A nanobody against 3-deoxy-manno-octulosonate cytidylyltransferase

A methionine, set between two arginines on one helix, marked this site on 3-deoxy-manno-octulosonate cytidylyltransferase from Synergistales. It offered a hydrophobic foothold on a largely polar surface. The structures and effects described here were all predicted by models, and none was tested by experiment.

Target sequence: MKTLIVIPARYASTRLPGKPLLRIAGVPLVVRVLRQAMRCTSVTDVLVAADDERIADVVRAEGGQVMLTPPDLPSGGDRVAFAAREYGPADIIFNIQVDDPLVGPDIVDPLTELLAPAECSLIP

Starting nanobody: QVQLQESGGGLVQAGGSLRLSCAASGITIRNAVLAWYRQTPGKQRERIAIIFIDGEASYVDSVKGRFTISRDDAKNTMYLQMNSLIPEDTAVYYCNLRGAGDHPGELFWGRGTQVTVSS

Co-folded model of the target and the binder:
């Protein structure tokens, strides 16, 4: 079973431009979310879907995988769908937003176990 | 060429301690995410500890409080201190490096070192 976490990360925002690079206790927000995702032991891969090279550079510096996606995609969900299509087939896709830094192994790993005996399903 | 070499495995009595080392060559660990995995025969390899570039670490529940992952970037070496060992810890232990920079997310593996905990 292939399980993929996709973290959509958009630089442009009307409320908080550069939000994924905003530091919480000295660590960029996208890095905090990436690390929580990488703590998940049931997940095949973790991918940041970014629209800006500044986000991509930070992710690469942390040992994460990043895909540059078109900056004009209308939503985080569309960015996840684009990245998942380009990544390749996966049985489960978790969409973890940059503003959800507490979503990690204590949520993701139990859900993956519950889904493992069943067929593939997508989680938006 | 990237190579990871584990050492420090062996036979130990229950309650004992071992320290595993993983020396890297062909890549610097300074910009890498590092992990220890273990595998028992007939089972999938499981990640038991991970350490990030800034030294933040996370553990699975079965080893939390007993095992400590650490990194020495100057020696290009990662460690796993294993205390209060129990027979269930018997496994082949693998070090794992997730590259950064030009190789983001690329995985490298050691050959493994056997740890056997006898009662």
């Amino acid at each position: 079973m292939k399980t993929l976490i996709v973290i959509p990360a958009r630089y442009a925002s009307t409320r908080l431009p550069g939000k994924p690079l905003l530091r919480i206790a000295g660590v960029p927000l996208v890095v905090r979310v990436l690390r929580q995702a990488m703590r998940c032991t049931s997940v095949t891969d973790v991918l940041v879907a970014a629209d800006d090279e500044r986000i991509a550079d930070v992710v690469r510096a942390e040992g994460g995988q990043v895909m540059l996606t078109p900056p004009d995609l209308p939503s985080g969900g569309d960015r996840v769908a684009f990245a998942a299509r380009e990544y390749g087939p996966a049985d489960i896709i978790f969409n973890i937003q940059v503003d959800d830094p507490l979503v990690g192994p204590d949520i993701v790993d139990p859900l993956t176990e519950l889904l493992a005996p069943a067929e593939c399903s997508l989680i938006p | 060429q990237v190579q990871l070499q584990e050492s420090g495995g062996g036979l130990v009595q229950a309650g004992g301690s071992l320290r595993l080392s993983c020396a890297a060559s062909g890549i610097t660990i300074r910009n890498a995410v590092l992990a220890w995995y273990r595998q028992t025969p007939g089972k999938q390899r499981e990640r038991i500890a991970i350490i990030f570039i800034d030294g933040e670490a996370s553990y699975v529940d079965s080893v939390k409080g007993r095992f400590t992952i650490s990194r020495d970037d100057a020696k290009n070496t990662m460690y796993l201190q294993m205390n209060s060992l129990i027979p269930e810890d018997t496994a082949v232990y693998y070090c794992n490096l997730r590259g950064a920079g030009d190789h983001p997310g690329e995985l490298f593996w050691g050959r493994g070192t056997q740890v056997t905990v006898s009662s």

Residues are numbered sequentially along each chain, without an antibody numbering scheme. The target's M38 lay between R35 and R39, while a second helix carried R60, A61 and E62 and led into a loop at G63 and G64. The nanobody approached with all three complementarity-determining regions (CDRs) and part of its framework. Every substitution was made in the nanobody, on the running best, which was initially the starting design.

1. F52->L + S58->T + G105->F. In CDR2, F52 lay against the target's R35, M38 and R39, and S58 against R39; G105 in CDR3 grazed the target's G64. Predicted binding was weaker, and the variant had no reliable pose. It had traded away an aromatic ring, added a branch at 58 and put bulk in place of a glycine, and these effects could not be separated.

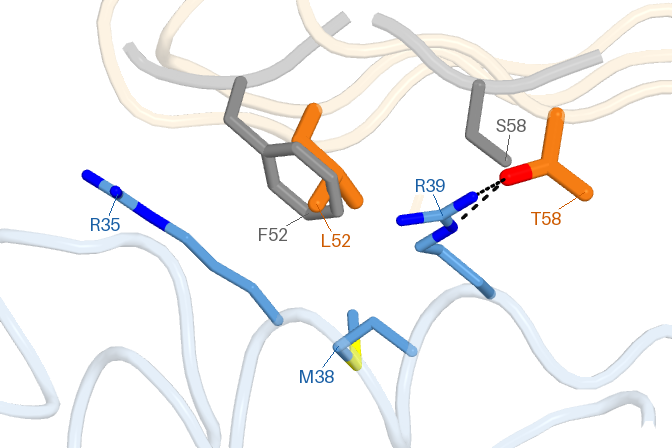
F52->L and S58->T near the target's R35, M38 and R39, with old side chains gray, new ones orange and target residues blue. Only one of the repeated predictions is pictured each time, with dashes for its possible hydrogen bonds; some don't hold up in repeat predictions, and the text doesn't count them.

2. F52->W + A100->I. F52 covered the target's methionine and both flanking arginines, while A100 in CDR3 brushed its R60, A61 and G63. The pair gave weaker predicted binding. No convincing complex emerged. Both substitutions enlarged side chains close to the target, so crowding was a plausible cause.

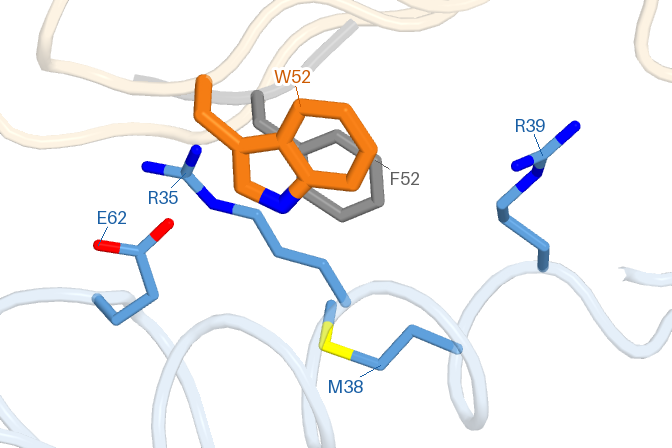
F52->W beside the target's R35, M38, R39 and E62.

3. F52->W + R98->G. The substitution over the target's M38 was now paired with one at R98, a CDR3 residue resting on the target's G63. Binding was again predicted to be weaker, with the nanobody's placement uncertain. Tryptophan may have been too large, but stripping the side chain from 98 could equally have explained the loss.

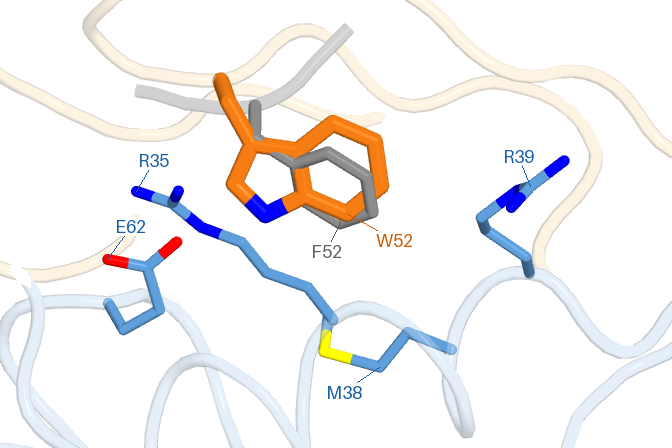
F52->W with the target's R35, M38, R39 and E62.

4. D54->N + R98->K. D54 in CDR2 formed a salt bridge with the target's R35, and R98 leaned on its G63. Predicted binding came out weaker, and no dependable pose was found. Both changes looked conservative, yet asparagine lacks the charge for a salt bridge, and lysine lacks arginine's flat, hydrogen-bonding guanidinium group. The starting design remained the running best.

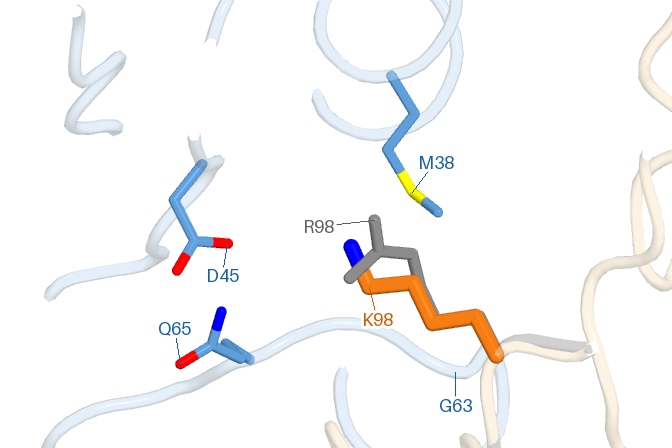
R98->K, laid onto the earlier design's pose, near the target's M38, D45, G63 and Q65.

5. A57->Y + P104->Y. A57 in CDR2 had no consistent contact with the target, whereas P104 in CDR3 sat against its R60. Predicted binding was much stronger, and both substitutions were carried forward. Y104 kept the R60 contact, reached the target's Q65 and hydrogen-bonded to the backbone of its V66, as suits a long ring with a polar tip. Y57 made no lasting contact, but an indirect effect on CDR2 was possible, so neither tyrosine could take sole credit.

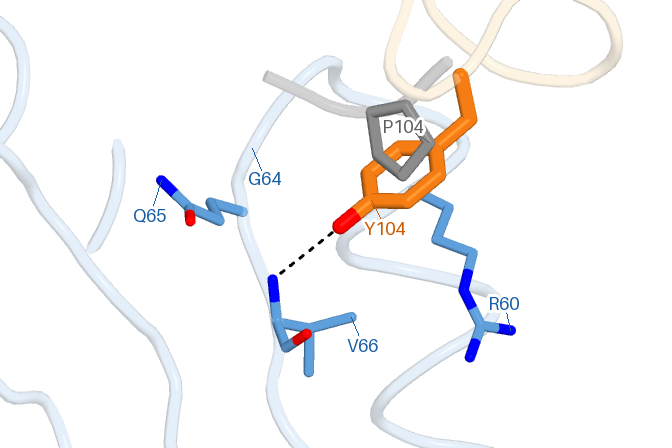
P104->Y beside the target's R60, G64, Q65 and V66.

6. S58->G + Y104->P. S58 now both touched and hydrogen-bonded to the target's R39, while Y104 spanned its R60, Q65 and V66. This variant's predicted binding was far weaker. G58 only skimmed R39, P104 reached R60 alone, and the nanobody's G101 lost a backbone hydrogen bond with R60. Its I50 settled on the target's M38 and its Y57 backbone bonded to R39, but these gains apparently did not offset the lost polar contacts.

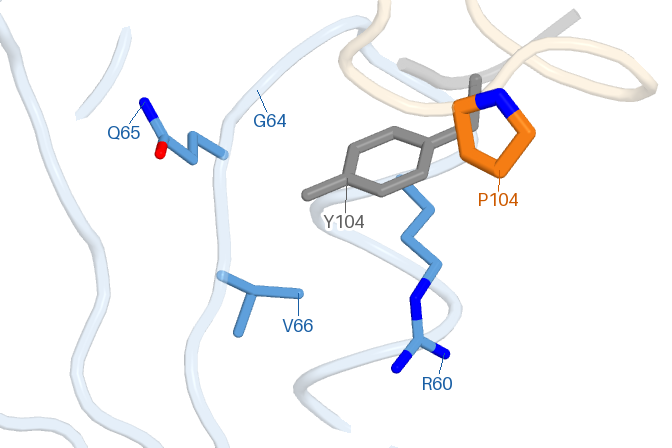
Y104->P beside the target's R60, G64, Q65 and V66.

7. D54->T + S58->A. These CDR2 residues held the two arginines of the target helix, D54 through a salt bridge to R35 and S58 through a hydrogen bond to R39. Much weaker binding was predicted, with no trustworthy pose. Removing the carboxylate and the serine hydroxyl together probably loosened the grip on both sides of the methionine.

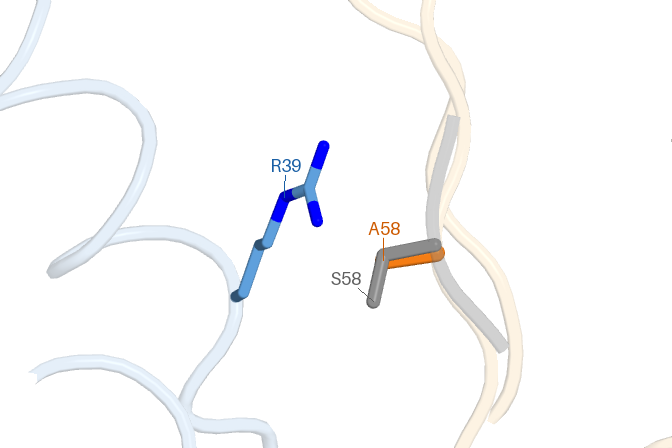
S58->A next to the target's R39.

8. F52->E + S58->Q. F52 provided a nonpolar cover for the target's R35, M38 and R39, and S58 bonded to R39. Predicted binding became far weaker, and the complex could not be modelled with confidence. Glutamate might seem a natural partner for two arginines, but here it would also have put a charge against the methionine. Glutamine may have been too long to reproduce the serine's bond.

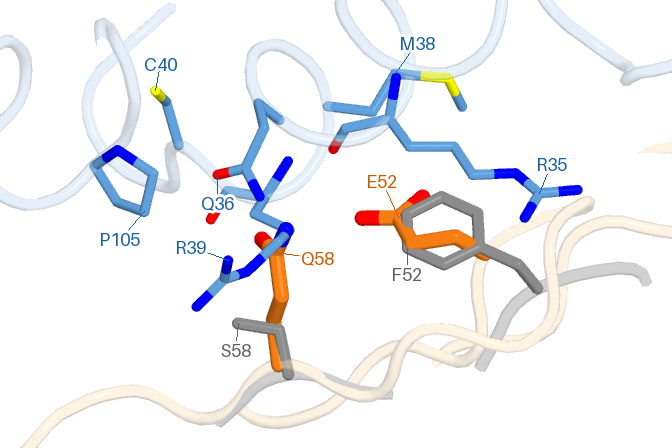
F52->E and S58->Q, laid onto the earlier design's pose, among the target's R35, Q36, M38, R39, C40 and P105.

9. D54->E + Y104->Q. D54 paired with the target's R35, and Y104 lay along its R60 and Q65 while bonding to V66. The prediction was of much weaker binding, without a settled pose. Glutamate kept the charge but added a methylene, which may have misplaced the salt bridge; glutamine kept a polar tip but gave up the ring's broad surface.

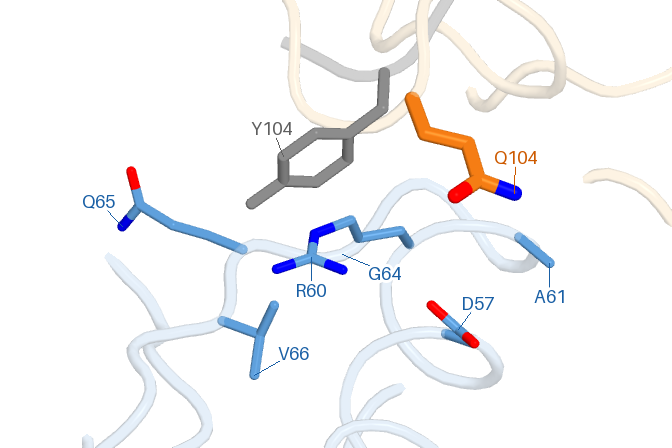
Y104->Q near the target's D57, R60, A61, G64, Q65 and V66.

10. F52->Y + G99->S + Y104->A. F52 rested over the target's M38 and its flanking arginines, G99 in CDR3 grazed its G63, and Y104 touched its R60, Q65 and V66. Together the changes left predicted binding far weaker and the pose unresolved. Alanine could not have matched the tyrosine's reach, while the hydroxyls added at 52 and 99 may have lacked room or partners.

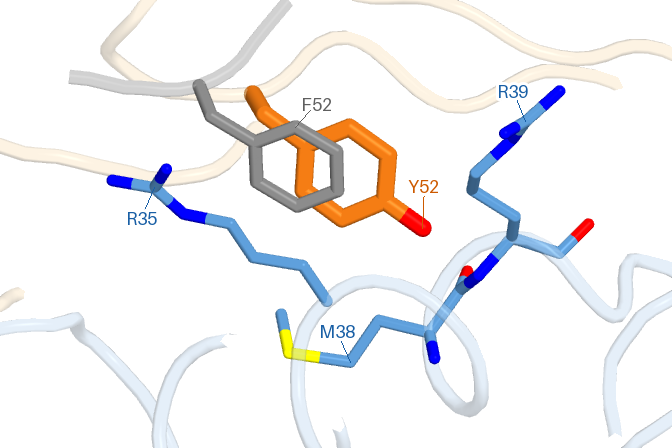
F52->Y beside the target's R35, M38 and R39.

11. A100->V + G101->D. A100 lightly touched the target from R60 to G63, and G101 made a backbone-to-backbone hydrogen bond with R60. Binding was predicted to be much weaker. No credible pose resulted. As in variant 2, a branched side chain at 100 may have crowded the helix end, and aspartate at 101 could have altered the loop or been repelled by the target's E62.

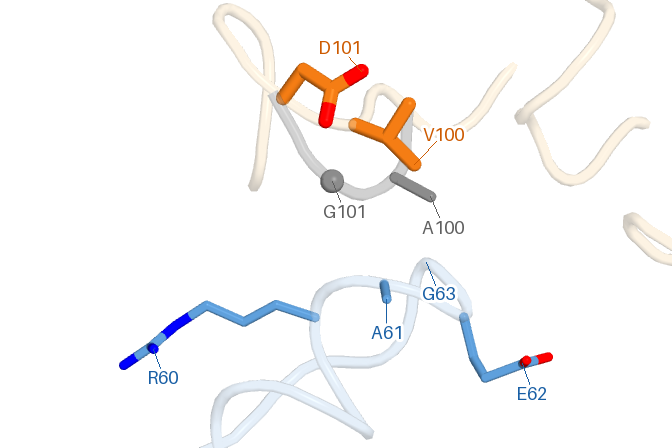
A100->V and G101->D beside the target's R60, A61, E62 and G63.

12. I50->V + S58->K. I50 in CDR2 made only glancing contact with the target's M38, while S58 bonded to its R39. Far weaker predicted binding followed, and the nanobody found no clear placement. Lysine would have brought a positive charge next to an arginine, a likely penalty, although the shorter side chain at 50 may also have mattered.

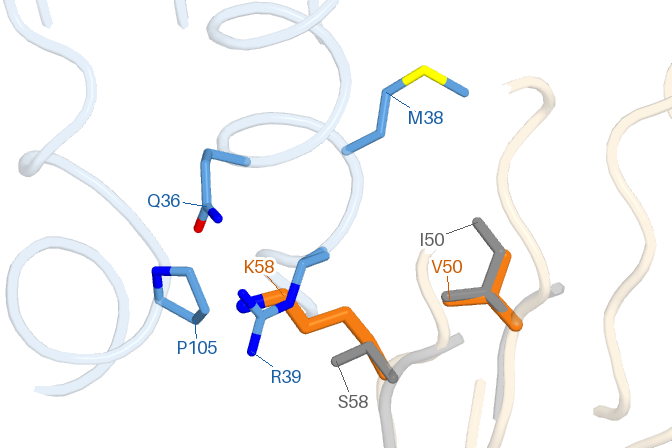
S58->K and I50->V, laid onto the earlier design's pose, near the target's Q36, M38, R39 and P105.

13. V33->P + S58->I. V33 in CDR1 pressed on the target's M38, and S58 held its R39. Here predicted binding was much weaker, with no secure pose. Proline removes a backbone hydrogen-bond donor and could have distorted the chain facing the methionine, while isoleucine had no hydroxyl to offer R39. Variant 5 remained the running best.

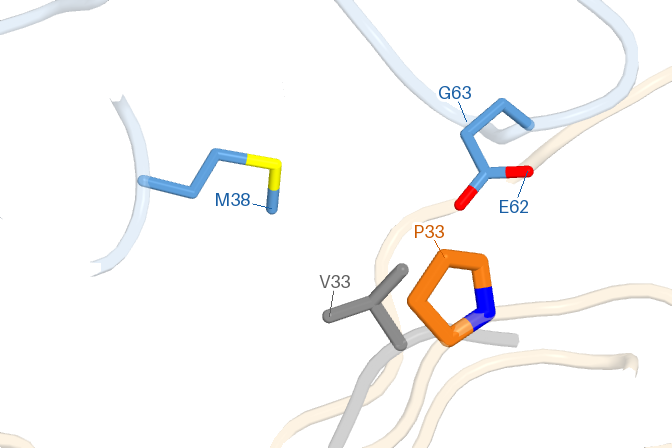
V33->P near the target's M38, E62 and G63.

14. F52->L + A100->G + Y104->P. F52 covered the target's R35, M38 and R39, A100 brushed its R60 to G63, and Y104 engaged its R60, Q65 and V66. Predicted binding was stronger, and all three substitutions were carried forward. L52 kept the same three partners, G100 had no regular contact, and P104 touched only R60. Elsewhere on the nanobody, V33 gained contact with G63, D54 packed against R35, and the Y57 backbone bonded to R39. Lost were the E56 salt bridge to R35 and the hydrogen bonds from R47 to R39 and from G101 to R60. Smaller side chains may have let the nanobody settle differently. L52 and P104 had appeared in variants 1 and 6, so their value seemed to depend on their companions.

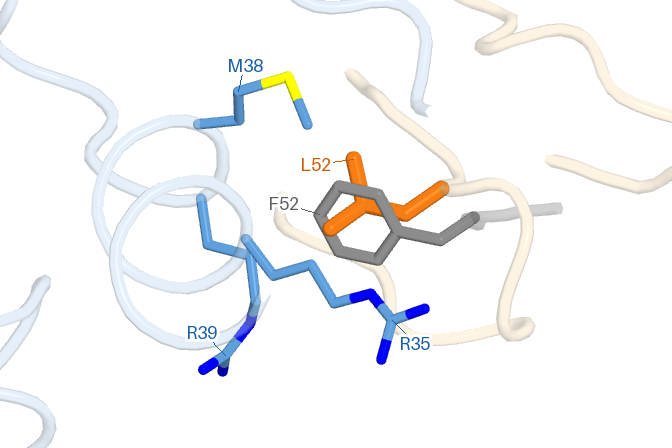
F52->L beside the target's R35, M38 and R39.

15. S58->V + P104->Y. S58 lay against the target's R39 and bonded to its backbone, and P104 rested on its R60. Weaker binding was predicted, in a different pose. V58 now touched the target's T44, while Y104 met its T41, P105 and D109, hydrogen-bonding to D109 and the P105 backbone. The tyrosine thus did not recover its contacts from variant 5, perhaps because the nanobody had lost its serine anchor.

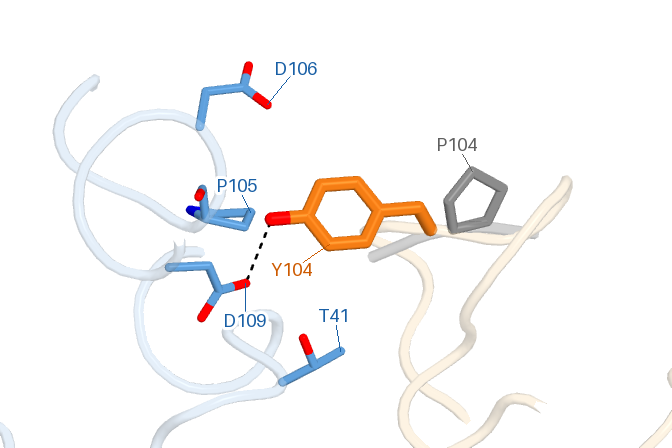
P104->Y, with the old binder laid onto the new pose, near the target's T41, P105, D106 and D109.

16. R98->K + G105->M. R98 lay over the target's G63 and G64 and bonded to the G63 backbone, while the nanobody's G105 shared a backbone hydrogen bond with the target's R60. Predicted binding was far weaker, and no pose was well supported. Lysine may have fitted the glycine loop less well than arginine, and a side chain at 105 could have hindered the close approach of the backbones.

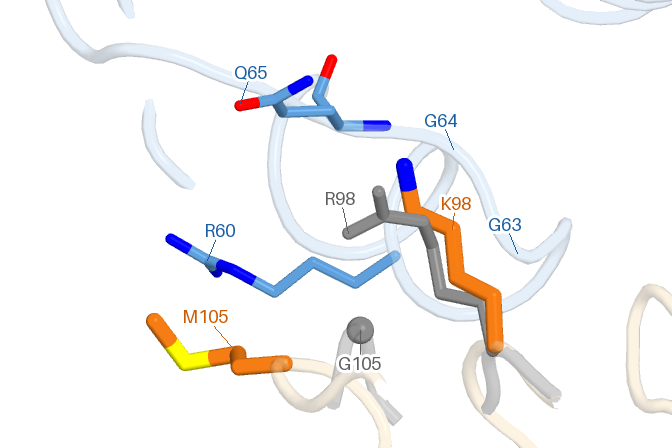
R98->K and G105->M, laid onto the earlier design's pose, near the target's R60, G63, G64 and Q65.

17. I29->V + G101->Y. Neither I29 in CDR1 nor G101 in CDR3 had a persistent contact with the target at this stage. The variant showed stronger predicted binding, and both substitutions were kept. V29 still had no steady partner, and Y101 merely grazed the target's A61. These contacts did not explain the gain.

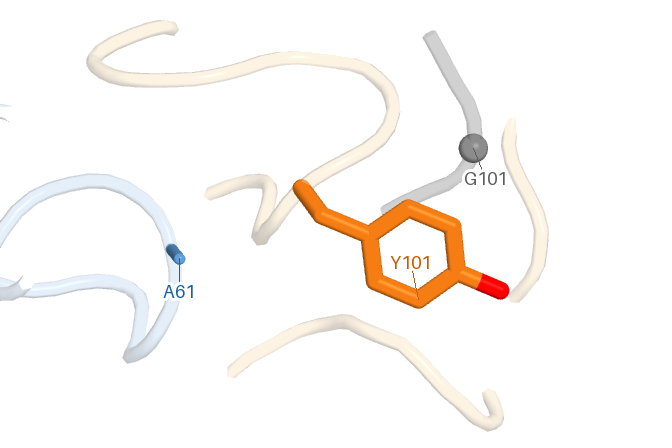
G101->Y, with the old binder laid onto the new pose, next to the target's A61.

Variant 17 was the best design overall, with a confidently modelled interface and much stronger predicted binding than the start. It carried I29->V + F52->L + A57->Y + A100->G + G101->Y, with position 104 back at proline.

Final nanobody: QVQLQESGGGLVQAGGSLRLSCAASGITVRNAVLAWYRQTPGKQRERIAIILIDGEYSYVDSVKGRFTISRDDAKNTMYLQMNSLIPEDTAVYYCNLRGGYDHPGELFWGRGTQVTVSS

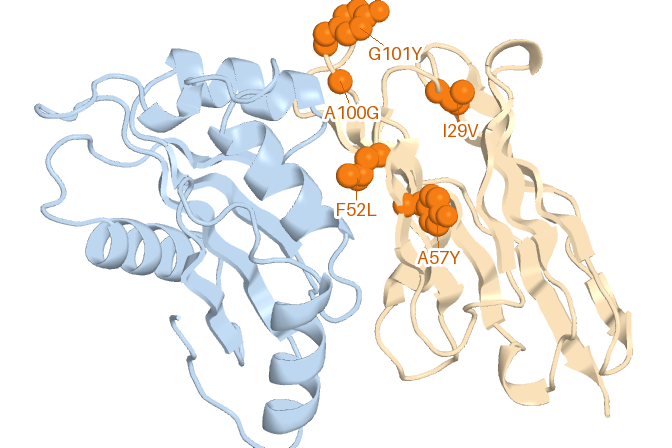
The final complex, with the target pale blue, the nanobody pale orange and side chains that differ from the start shown as orange spheres.

The predictions favored a nonpolar cover for the target's M38, supplied by the nanobody's V33 and by leucine or phenylalanine at 52, with polar partners for the arginines on either side. Aspartate at 54 paired with R35, while serine at 58 and the Y57 backbone bonded to R39, against which E56 also rested. From the framework, R47 bonded to the backbone of the target's M38 and C40, and V60 touched its T41. Around the second helix, the nanobody's I53 met E62, R98 covered G63 and G64, and P104 lay on R60. Tyrosine also served at 104 in one setting, and the best design had glycine at 100 and tyrosines at 57 and 101.

Because substitutions always came in groups, the cautions rest on patterns. Every variant that replaced the nanobody's S58, D54, R98 or G105 had weaker predicted binding, as did those with tryptophan, tyrosine or glutamate at 52, or a branched residue at 100. On this target the predictions favored keeping those polar anchors and avoiding extra bulk over the methionine or at position 100.